# Mutating a nanobody against an FKBP-type isomerase

The target was a bacterial FKBP-type peptidyl-prolyl cis-trans isomerase.

Target sequence: MTTNPSGLQFEDTEVGTGLEAKAGQRVTVHYTGWLFKNGNKGKKFDSSKDRGDPFRFALGGGEVIRGWDEGVQGMKVGGTRMLVIPADMGYGARGAGGVIPPNATLLFEVELLSV

Starting nanobody, numbered sequentially along the chain: QVQLQESGGGLVQAGGSLRLSCAASGGTSSLKSMAWFRQAPGKAREFAAGITVRGGDTDYEDSVKGRFTISRDNAKNTMYLQMNSLKPEDTAVYYCAAHRLLLPGLQRYPDAWDYWGKGTQVTVSS

Folding the sequences together gives this model.
């Protein structure tokens, strides 16, 4: 995996052949999210594929956690990227109710569908 | 501070329709997502429908798909839930919720949402 200065880690499991995702674009993805513990996948908390409903957001626009805003940039359409998101780029010390514990590291698999 | 106020609840016969409104005020430019949750007597609060503020993208719980339509008027900072073909099992207190982020993976979890209205009662008689 590549580690950015921010502490975000990523690895392309499939490099796409289409247009590159850049800040300012409205992107469409499929994703799967897990807790990430001791270098391993933990509990899955959601997948857009289970609902069959792709997720859209304005890349770099502060609509999503920082790990997504940084981590999806540079993907190409048709690609799949694993993101390991440290807590300060995710849900922090607060977490998210009983689903994301405090200070949780997150693992996401993100498939870029369109830009 | 963001405040949410629901309206439009009431008593309606099965097969009827209601339109709920949720007016948002106080720092609303920071909101990215809104949703309707509902709580039937003796049950947990459950996701019904969600909408993104910027894209207008919608998501629906399966039991309401095709009957409920969520929408938003950005100029009025007001979210709506058009409820058609109502059934007695739709009887619940309906709550408006909002968040400053889109919540991928978390939108169906009540505890993930930061801002809540006080709720409006919907009662569907048979």
């Amino acid at each position: 995996m590549t580690t950015n200065p921010s502490g975000l880690q990523f690895e392309d499991t499939e490099v796409g052949t289409g247009l590159e995702a850049k800040a300012g674009q409205r992107v469409t993805v499929h994703y799967t999210g897990w807790l990430f513990k001791n270098g391993n996948k933990g509990k899955k908390f959601d997948s857009s594929k289970d609902r069959g409903d792709p997720f859209r957001f304005a890349l770099g626009g502060g609509e999503v956690i920082r790990g997504w805003d940084e981590g999806v940039q540079g993907m190409k359409v048709g690609g799949t990227r694993m993101l390991v998101i440290p807590a300060d780029m995710g849900y922090g010390a607060r977490g998210a109710g009983g689903v994301i514990p405090p200070n949780a590291t997150l693992l996401f698999e993100v498939e870029l569908l369109s830009v | 501070q963001v405040q949410l106020q629901e309206s439009g609840g009431g008593l309606v016969q099965a097969g009827g329709s209601l339109r709920l409104s949720c007016a948002a005020s106080g720092g609303t430019s920071s909101l990215k997502s809104m949703a309707w949750f509902r709580q039937a007597p003796g049950k947990a609060r459950e996701f019904a429908a969600g909408i993104t503020v910027r894209g207008g993208d919608t998501d629906y719980e399966d039991s309401v798909k095709g009957r409920f339509t969520i929408s938003r008027d950005n100029a009025k900072n007001t979210m709506y839930l058009q409820m058609n073909s109502l059934k007695p099992e739709d009887t619940a207190v309906y709550y408006c919720a909002a968040h400053r982020l889109l919540l991928p993976g978390l939108q169906r979890y009540p505890d993930a949402w930061d801002y809540w209205g006080k709720g409006t009662q919907v009662t569907v008689s048979s």

All structures and binding effects described here were predicted by computation, and none was measured.

## Round 1: G105A/D111Y

Both mutations lay in the binder's CDR3, where the backbone of Gly105 hydrogen-bonded to target Tyr31 and Asp46, and Asp111 rested against target Gly97. Introducing G105A/D111Y sharply lowered the predicted affinity, so the starting design remained the running best. The variant could not be placed reliably on the target. Either larger side chain may have lacked room.

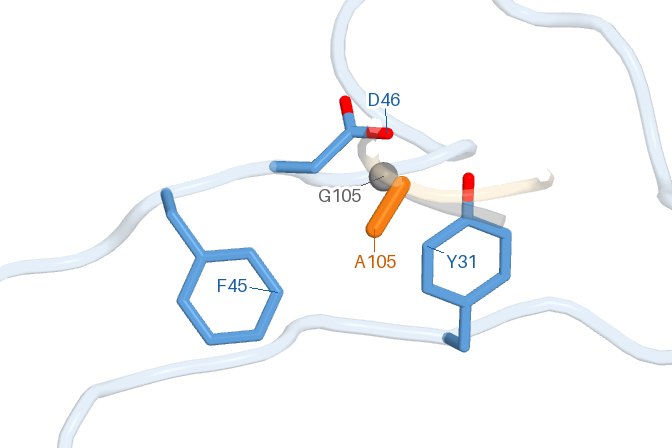
G105A near target Tyr31, Phe45 and Asp46, with the old side chain in gray, the new one in orange and target residues in blue. Throughout, dashed lines are the polar contacts of just the one model drawn; the text counts only contacts that most of the models share.

## Round 2: D59H/R108H

Binder Asp59, in CDR2, sat near target Asp53, and binder Arg108, in CDR3, sat near target Arg51. With D59H/R108H, affinity was predicted to rise greatly, and the variant became the running best.

His59 packed against and hydrogen-bonded to Asp53, and His108 did the same with Arg51. Binder Leu106 and Tyr109 gained packing on target Phe45, although binder Arg54 lost its salt bridge to target Glu63 and Gly105 its bond to target Asp46. Replacing like-charge repulsion with largely neutral, hydrogen-bonding rings probably helped, but the share of each mutation was unknown.

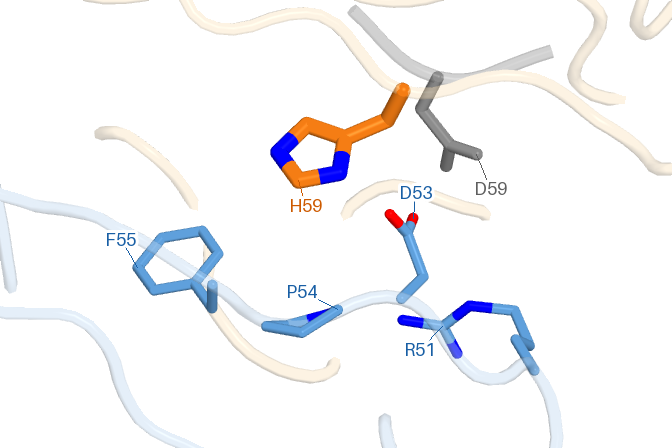
D59H with target Arg51, Asp53, Pro54 and Phe55.

## Round 3: R54G/L101I

Binder Arg54, in CDR2, lay close to the similarly charged target Arg26, while Leu101, in CDR3, packed on target Val64. The R54G/L101I variant was predicted to bind more strongly than the running best and took its place.

Gly54 only grazed Arg26 and Glu63 of the target, and Ile101 packed on Glu63. Binder Pro104 gained contact with target Ile65 and a backbone hydrogen bond to target Tyr91. Relief of repulsion, a better-seated CDR3 or both could explain the gain.

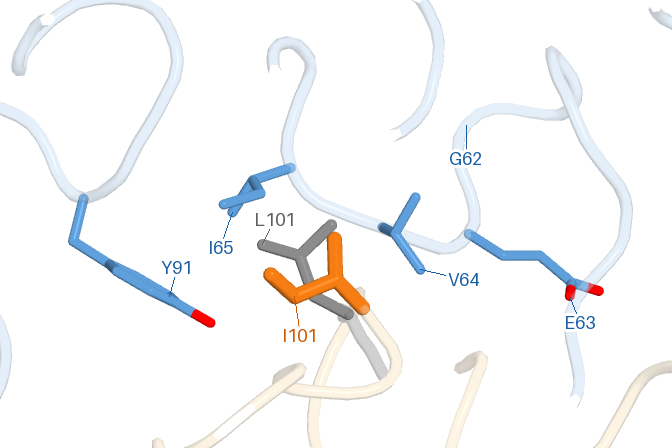
L101I with target Glu63, Val64, Ile65 and Tyr91.

## Round 4: L106W/A112W

In CDR3, Leu106 nestled among target Phe45, Tyr91, Val99 and Ile100, while Ala112 brushed target Ala96. In the presence of L106W/A112W, predicted binding appeared greatly diminished, and the pair was dropped. No dependable pose emerged. Tryptophan may have been too bulky for the space leucine filled, though the one at 112 could also have interfered.

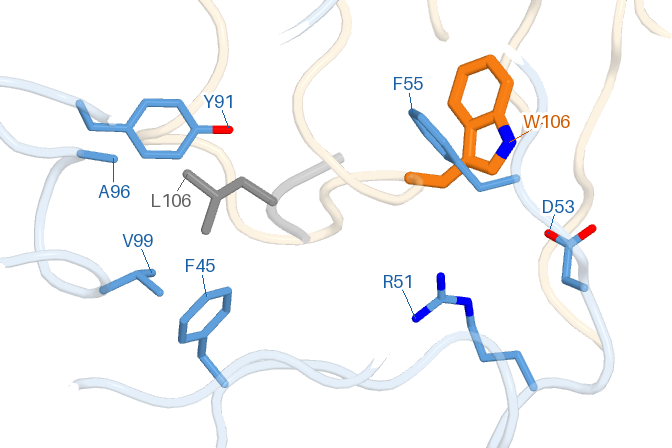
L106W with target Phe45, Tyr91 and Val99, the variant laid onto the earlier design's pose.

## Round 5: D57E/G105F

Binder Asp57, in CDR2, formed salt bridges with target Arg26 and Arg56, and Gly105 kept its backbone bond to target Tyr31. Introducing D57E/G105F lowered the computed affinity steeply, leaving the running best unchanged.

The binder shifted. Phe105 packed on target Phe45, Asp46, Tyr91, Val99 and Ile100, but Glu57 hardly reached Arg56, binder His59 left target Asp53, and binder Leu102 left target Phe57. The ring probably won its contacts by displacing the binder from others.

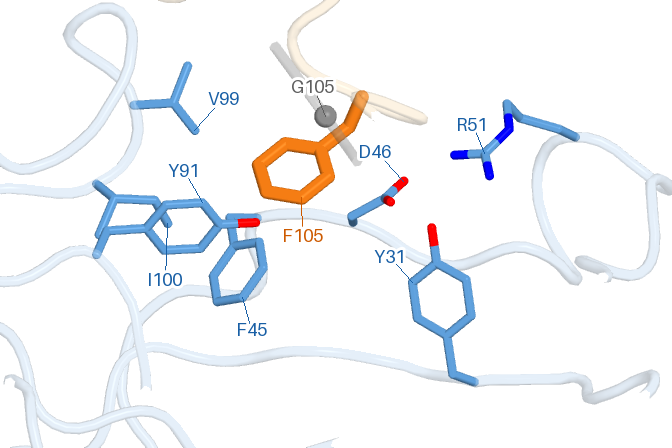
G105F with target Tyr31, Phe45, Asp46 and Tyr91, the old binder laid onto the new pose.

## Round 6: D114F

Binder Asp114, late in CDR3, formed a salt bridge with target Arg94. If the binder carried D114F, its affinity was expected to fall, so aspartate stayed.

Phe114 found no lasting partner, and binder Pro104 lost its contacts with target Ile65 and Tyr91. Because this mutation came alone, the loss belonged to position 114, most likely because an uncharged ring could not replace the ion pair.

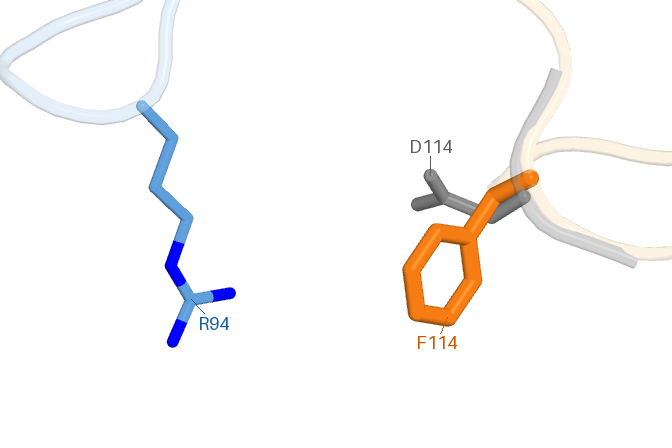
D114F beside target Arg94.

## Round 7: G54A/G105I

Binder Gly54 skimmed target Arg26 and Glu63, and Gly105 bonded through its backbone to target Tyr31. The G54A/G105I variant was modelled as a far weaker binder than the running best and was discarded.

Ala54 made only faint contact with Glu63. Ile105 kept the backbone bond and packed on target Tyr31, Ile65, Trp68 and Phe108, but the pose moved. CDR2 made new contacts with Arg26 and Glu63, while His59 lost target Asp53 and Asp57 stopped packing on target Arg56. Again, bulk at 105 seemed to come at the expense of established contacts.

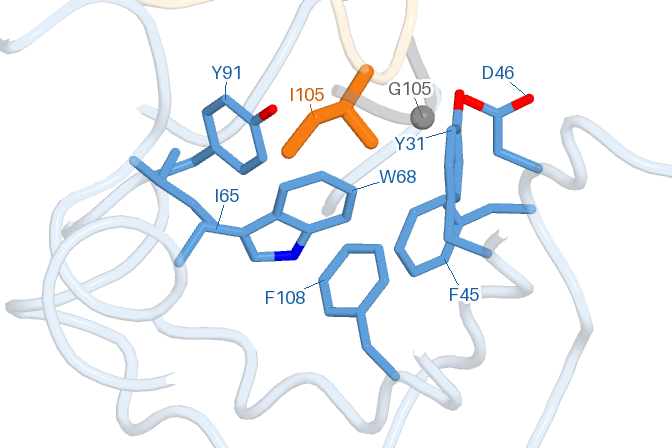
G105I with target Tyr31, Ile65, Trp68 and Phe108.

## Round 8: G105V/Y109H

Besides Gly105, with its bond to target Tyr31, this round changed binder Tyr109, which hydrogen-bonded to the backbone of target Phe45 and packed on Phe45 and Val99. With G105V/Y109H present, computed binding appeared much reduced, and neither was kept.

Val105 lay against Phe45 without the Tyr31 bond, and His109 scarcely touched Phe45. In the shifted pose, binder Asp57 approached the negatively charged target Glu63. Crowding at 105 and shorter reach at 109 were both plausible causes.

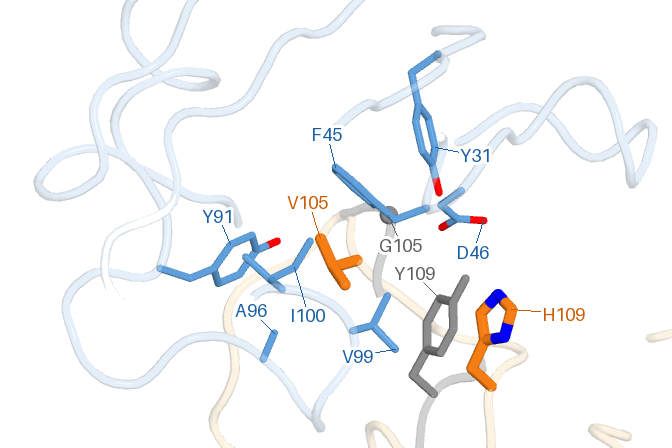
G105V/Y109H with target Tyr31, Phe45 and Val99.

## Round 9: H59D/I101L

These mutations restored starting residues in place of His59, which bonded to target Asp53, and Ile101, which packed on target Glu63. Introducing H59D/I101L greatly reduced the predicted affinity, so histidine and isoleucine remained.

Asp59 again faced the like charge of Asp53, and Leu101 returned to target Val64. Binder Pro104 gained target Tyr31 but lost Val64, Ile65 and its bond to Tyr91. This supported the earlier readings without separating the two positions.

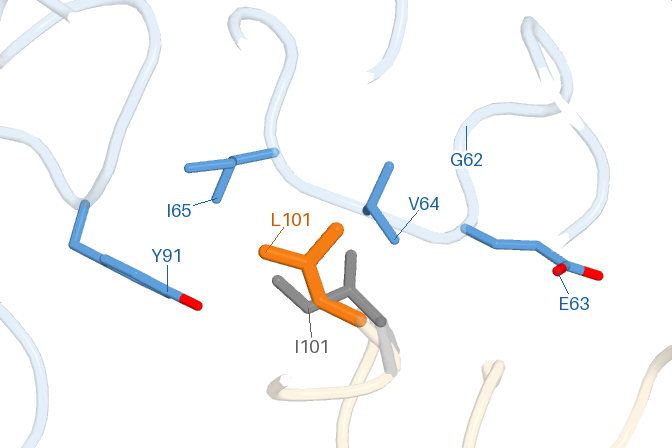
I101L with target Glu63, Val64, Ile65 and Tyr91.

## Round 10: G55N/D111L

Binder Gly55, in CDR2, made slight contact with target Arg26, and Asp111 lay against target Gly97. With G55N/D111L in the binder, affinity was predicted to fall sharply, and the running best stood.

Asn55 packed on Arg26 and Leu111 on Gly97, while binder Pro104 lost target Ile65. These modest changes did not explain so large a drop.

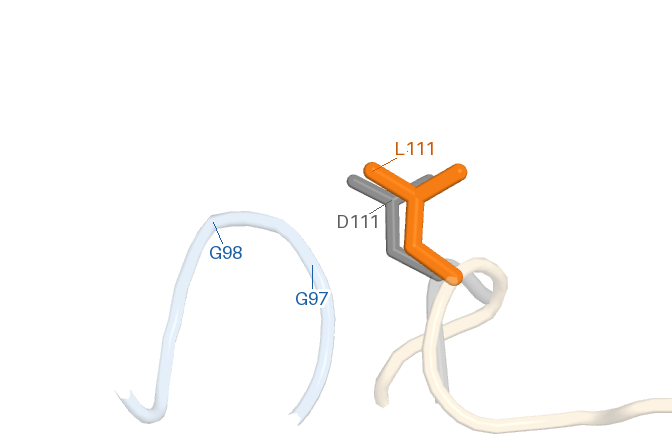
D111L with target Gly97 and Gly98.

## Round 11: D111S

Binder Asp111 packed on target Gly97 without hydrogen-bonding to it. The D111S variant was predicted to be a stronger binder than the running best and replaced it.

Ser111 kept the packing and added a hydrogen bond to the backbone of Gly97. A target glycine offers only backbone atoms, so a small hydroxyl side chain probably suited it well. Here the gain could be assigned to one mutation.

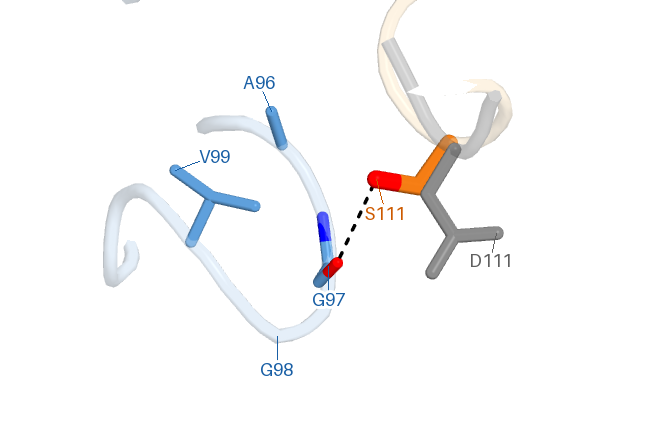
D111S with target Ala96, Gly97, Gly98 and Val99.

## Round 12: G54N/G105N

Binder Gly54 lay at the fringe of target Arg26 and Glu63, and Gly105 was bonded to target Tyr31. In the presence of G54N/G105N, modelled binding appeared severely weakened, and both glycines were retained.

The complex had no trustworthy pose. A polar side chain at 105 had fared no better than nonpolar ones, suggesting a need for glycine's small size or backbone freedom, although Asn54 may have contributed.

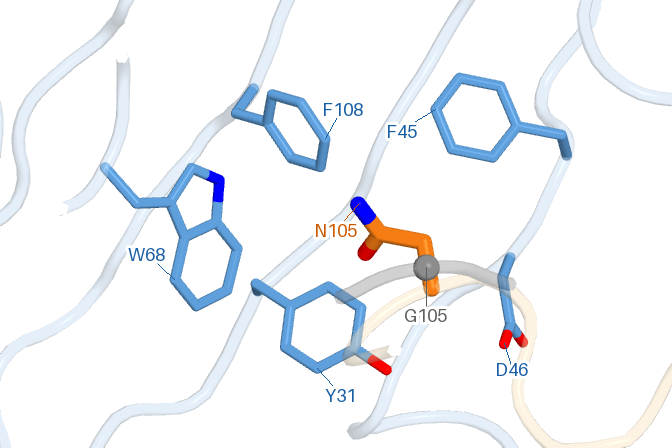
G105N with target Tyr31, Phe45, Asp46 and Trp68.

## Round 13: P104T/L106M

Binder Pro104 packed on target Phe55, Val64, Ile65 and Trp68, with a backbone bond to Tyr91. Leu106 touched target Phe45, Tyr91, Val99 and Ile100. Introducing P104T/L106M caused a large fall in expected affinity, and the pair was set aside.

No reliable binding arrangement was found. Threonine would give up proline's rigid, nonpolar ring, and methionine is more flexible than leucine, so either might have loosened the loop's fit.

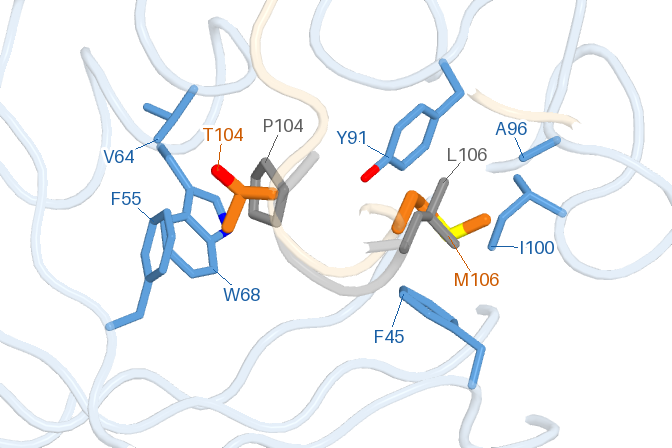
P104T/L106M with target Phe45, Phe55, Trp68, Tyr91 and Ile100.

## Round 14: K32N/Y109I

Binder Lys32, in CDR1, lightly touched target Gly61, Gly62 and Glu63, while Tyr109 engaged target Phe45 and Val99. If the binder carried K32N/Y109I, its computed affinity dropped steeply, so neither was adopted.

Asn32 packed on Glu63. Ile109 kept Val99 but lost both the packing and the hydrogen bond at Phe45, and binder Leu106 also left Phe45. Losing tyrosine's ring and hydroxyl was a likely cause, though not an isolated one.

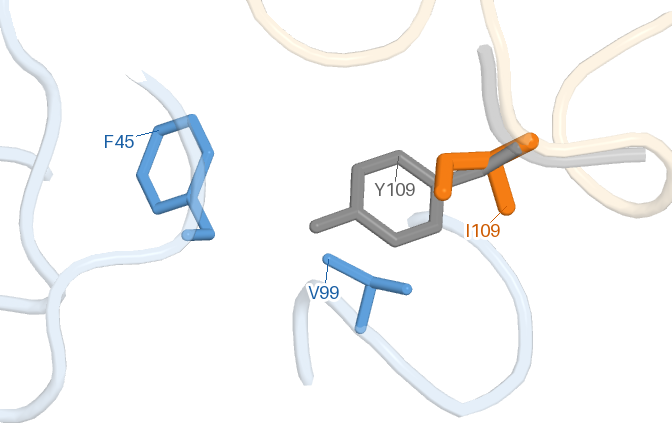
Y109I with target Phe45 and Val99.

## Round 15: G55R/D57L

Binder Gly55 grazed target Arg26, and Asp57 paired with the charges of target Arg26 and Arg56. The G55R/D57L variant was predicted to bind far more weakly than the running best and was not kept.

Arg55 brought a positive charge close to Arg26, and Leu57 packed on Arg56 with no salt bridge. Together they probably turned an attraction into a repulsion.

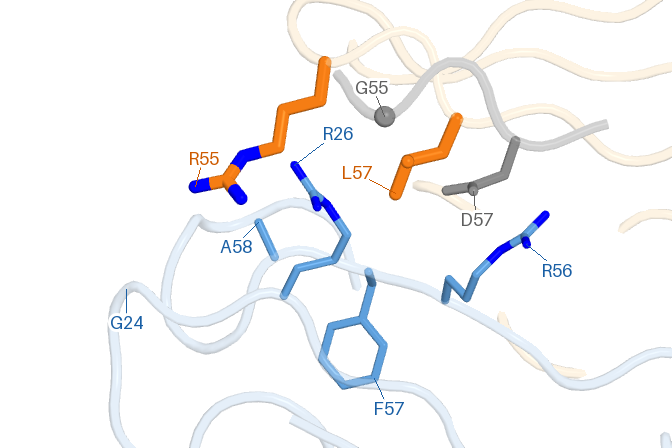
G55R/D57L with target Arg26 and Arg56.

## Round 16: D57H/H59R

In CDR2, Asp57 bridged target Arg26 and Arg56, and His59 hydrogen-bonded to target Asp53. In the presence of D57H/H59R, predicted binding appeared diminished, and the running best held.

Arg59 formed a salt bridge with Asp53, whereas His57 merely packed on Arg56. The new ion pair apparently did not repay the loss at 57, and the value of Arg59 alone remained unknown.

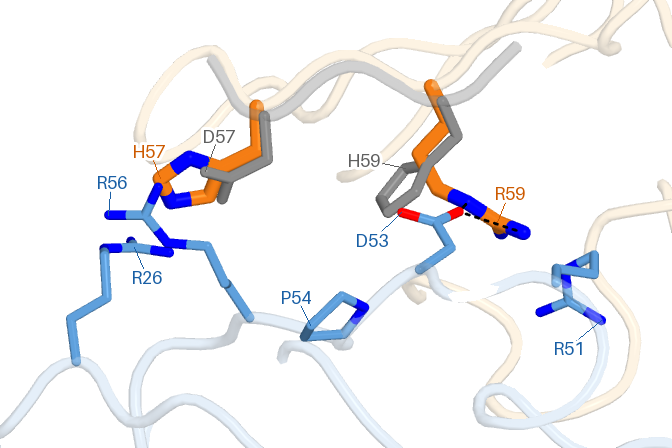
D57H/H59R with target Arg26, Asp53 and Arg56.

## Round 17: K32R/L106Q

Binder Lys32 brushed the target loop from Gly61 to Glu63, and Leu106 sat among target Phe45, Tyr91, Val99 and Ile100. Introducing K32R/L106Q lowered the modelled affinity greatly, and both were rejected.

Arg32 packed on Glu63. Gln106 touched Tyr91, Ala96 and Ile100 but no longer Phe45 or Val99. A polar amide was probably a poor match for this hydrophobic patch, although an effect of Arg32 could not be excluded.

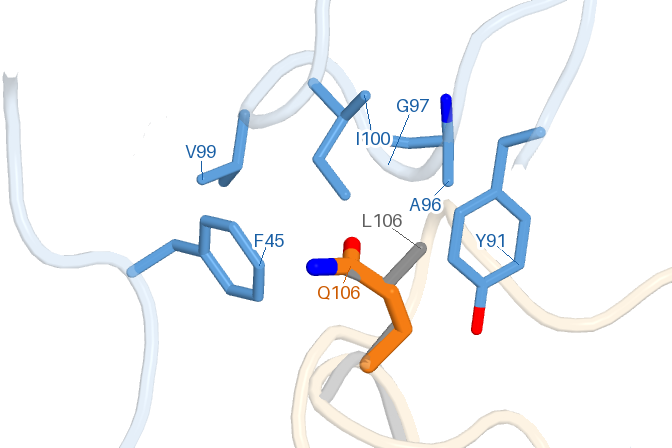
L106Q with target Phe45, Tyr91, Ala96, Val99 and Ile100.

## Round 18: R100F/Y109L

In CDR3, Arg100 made marginal contact with target Gly62, and Tyr109 bonded to target Phe45 while packing on it and Val99. With R100F/Y109L, affinity was expected to fall sharply, so the running best was unchanged.

Phe100 made no persistent contact, Leu109 kept only Val99, and binder Pro104 lost target Ile65 and Tyr91. As with isoleucine, an aliphatic residue at 109 seemed unable to hold Phe45, though Phe100 may have shared responsibility.

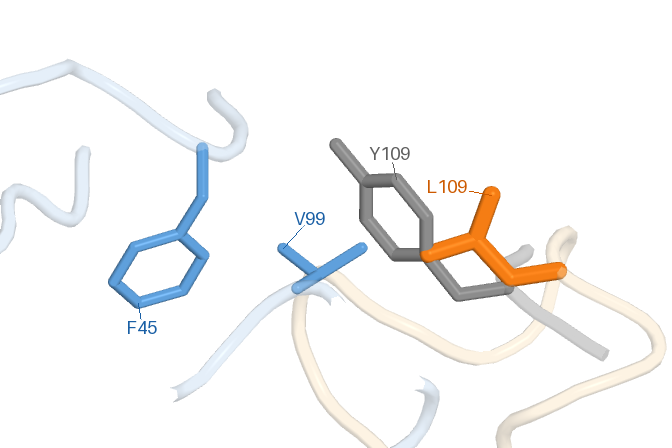
Y109L with target Phe45 and Val99.

## The best design and what the target favors

The best design came from round 11 and carried R54G/D59H/L101I/R108H/D111S. It was predicted to bind far more strongly than the starting nanobody, with a confidently modelled interface.

Final sequence: QVQLQESGGGLVQAGGSLRLSCAASGGTSSLKSMAWFRQAPGKAREFAAGITVGGGDTHYEDSVKGRFTISRDNAKNTMYLQMNSLKPEDTAVYYCAAHRILLPGLQHYPSAWDYWGKGTQVTVSS

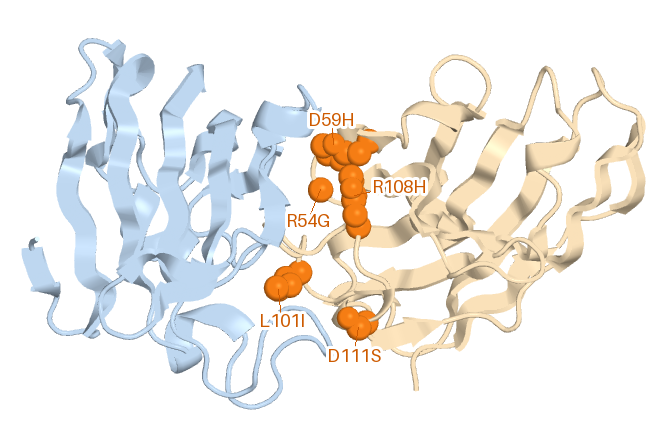
The whole final complex, with the target in pale blue, the binder in pale orange and side chains that differ from the start as orange spheres.

The predictions favored a compact, nonpolar CDR3 core. Binder Ile101 packed on target Glu63, and Leu102 lay against target Phe55, Phe57 and Val64 with a backbone bond to Glu63. Pro104 sat against target Trp68 and its neighbors, Gly105 bonded to Tyr31, and Leu106 filled the patch around Tyr91 and Ile100. Binder Tyr109 supplied the ring and hydrogen bond for target Phase45-side contacts that histidine, isoleucine and leucine did not maintain.

Around that core, the predictions favored matched polar groups: binder Asp57 opposite target Arg26 and Arg56, Asp114 opposite Arg94, histidines at 59 and 108 opposite Asp53 and Arg51, and a small serine at 111 for the backbone of Gly97. Glycine at binder 54 kept a positive charge away from Arg26.

They disfavored like charges facing each other, removal of the salt-bridging aspartates, any tested side chain at 105, and the bulkier, more flexible or polar replacements tried at 106. Only D111S and D114F were tested alone, so the other preferences remain inferences from paired mutations.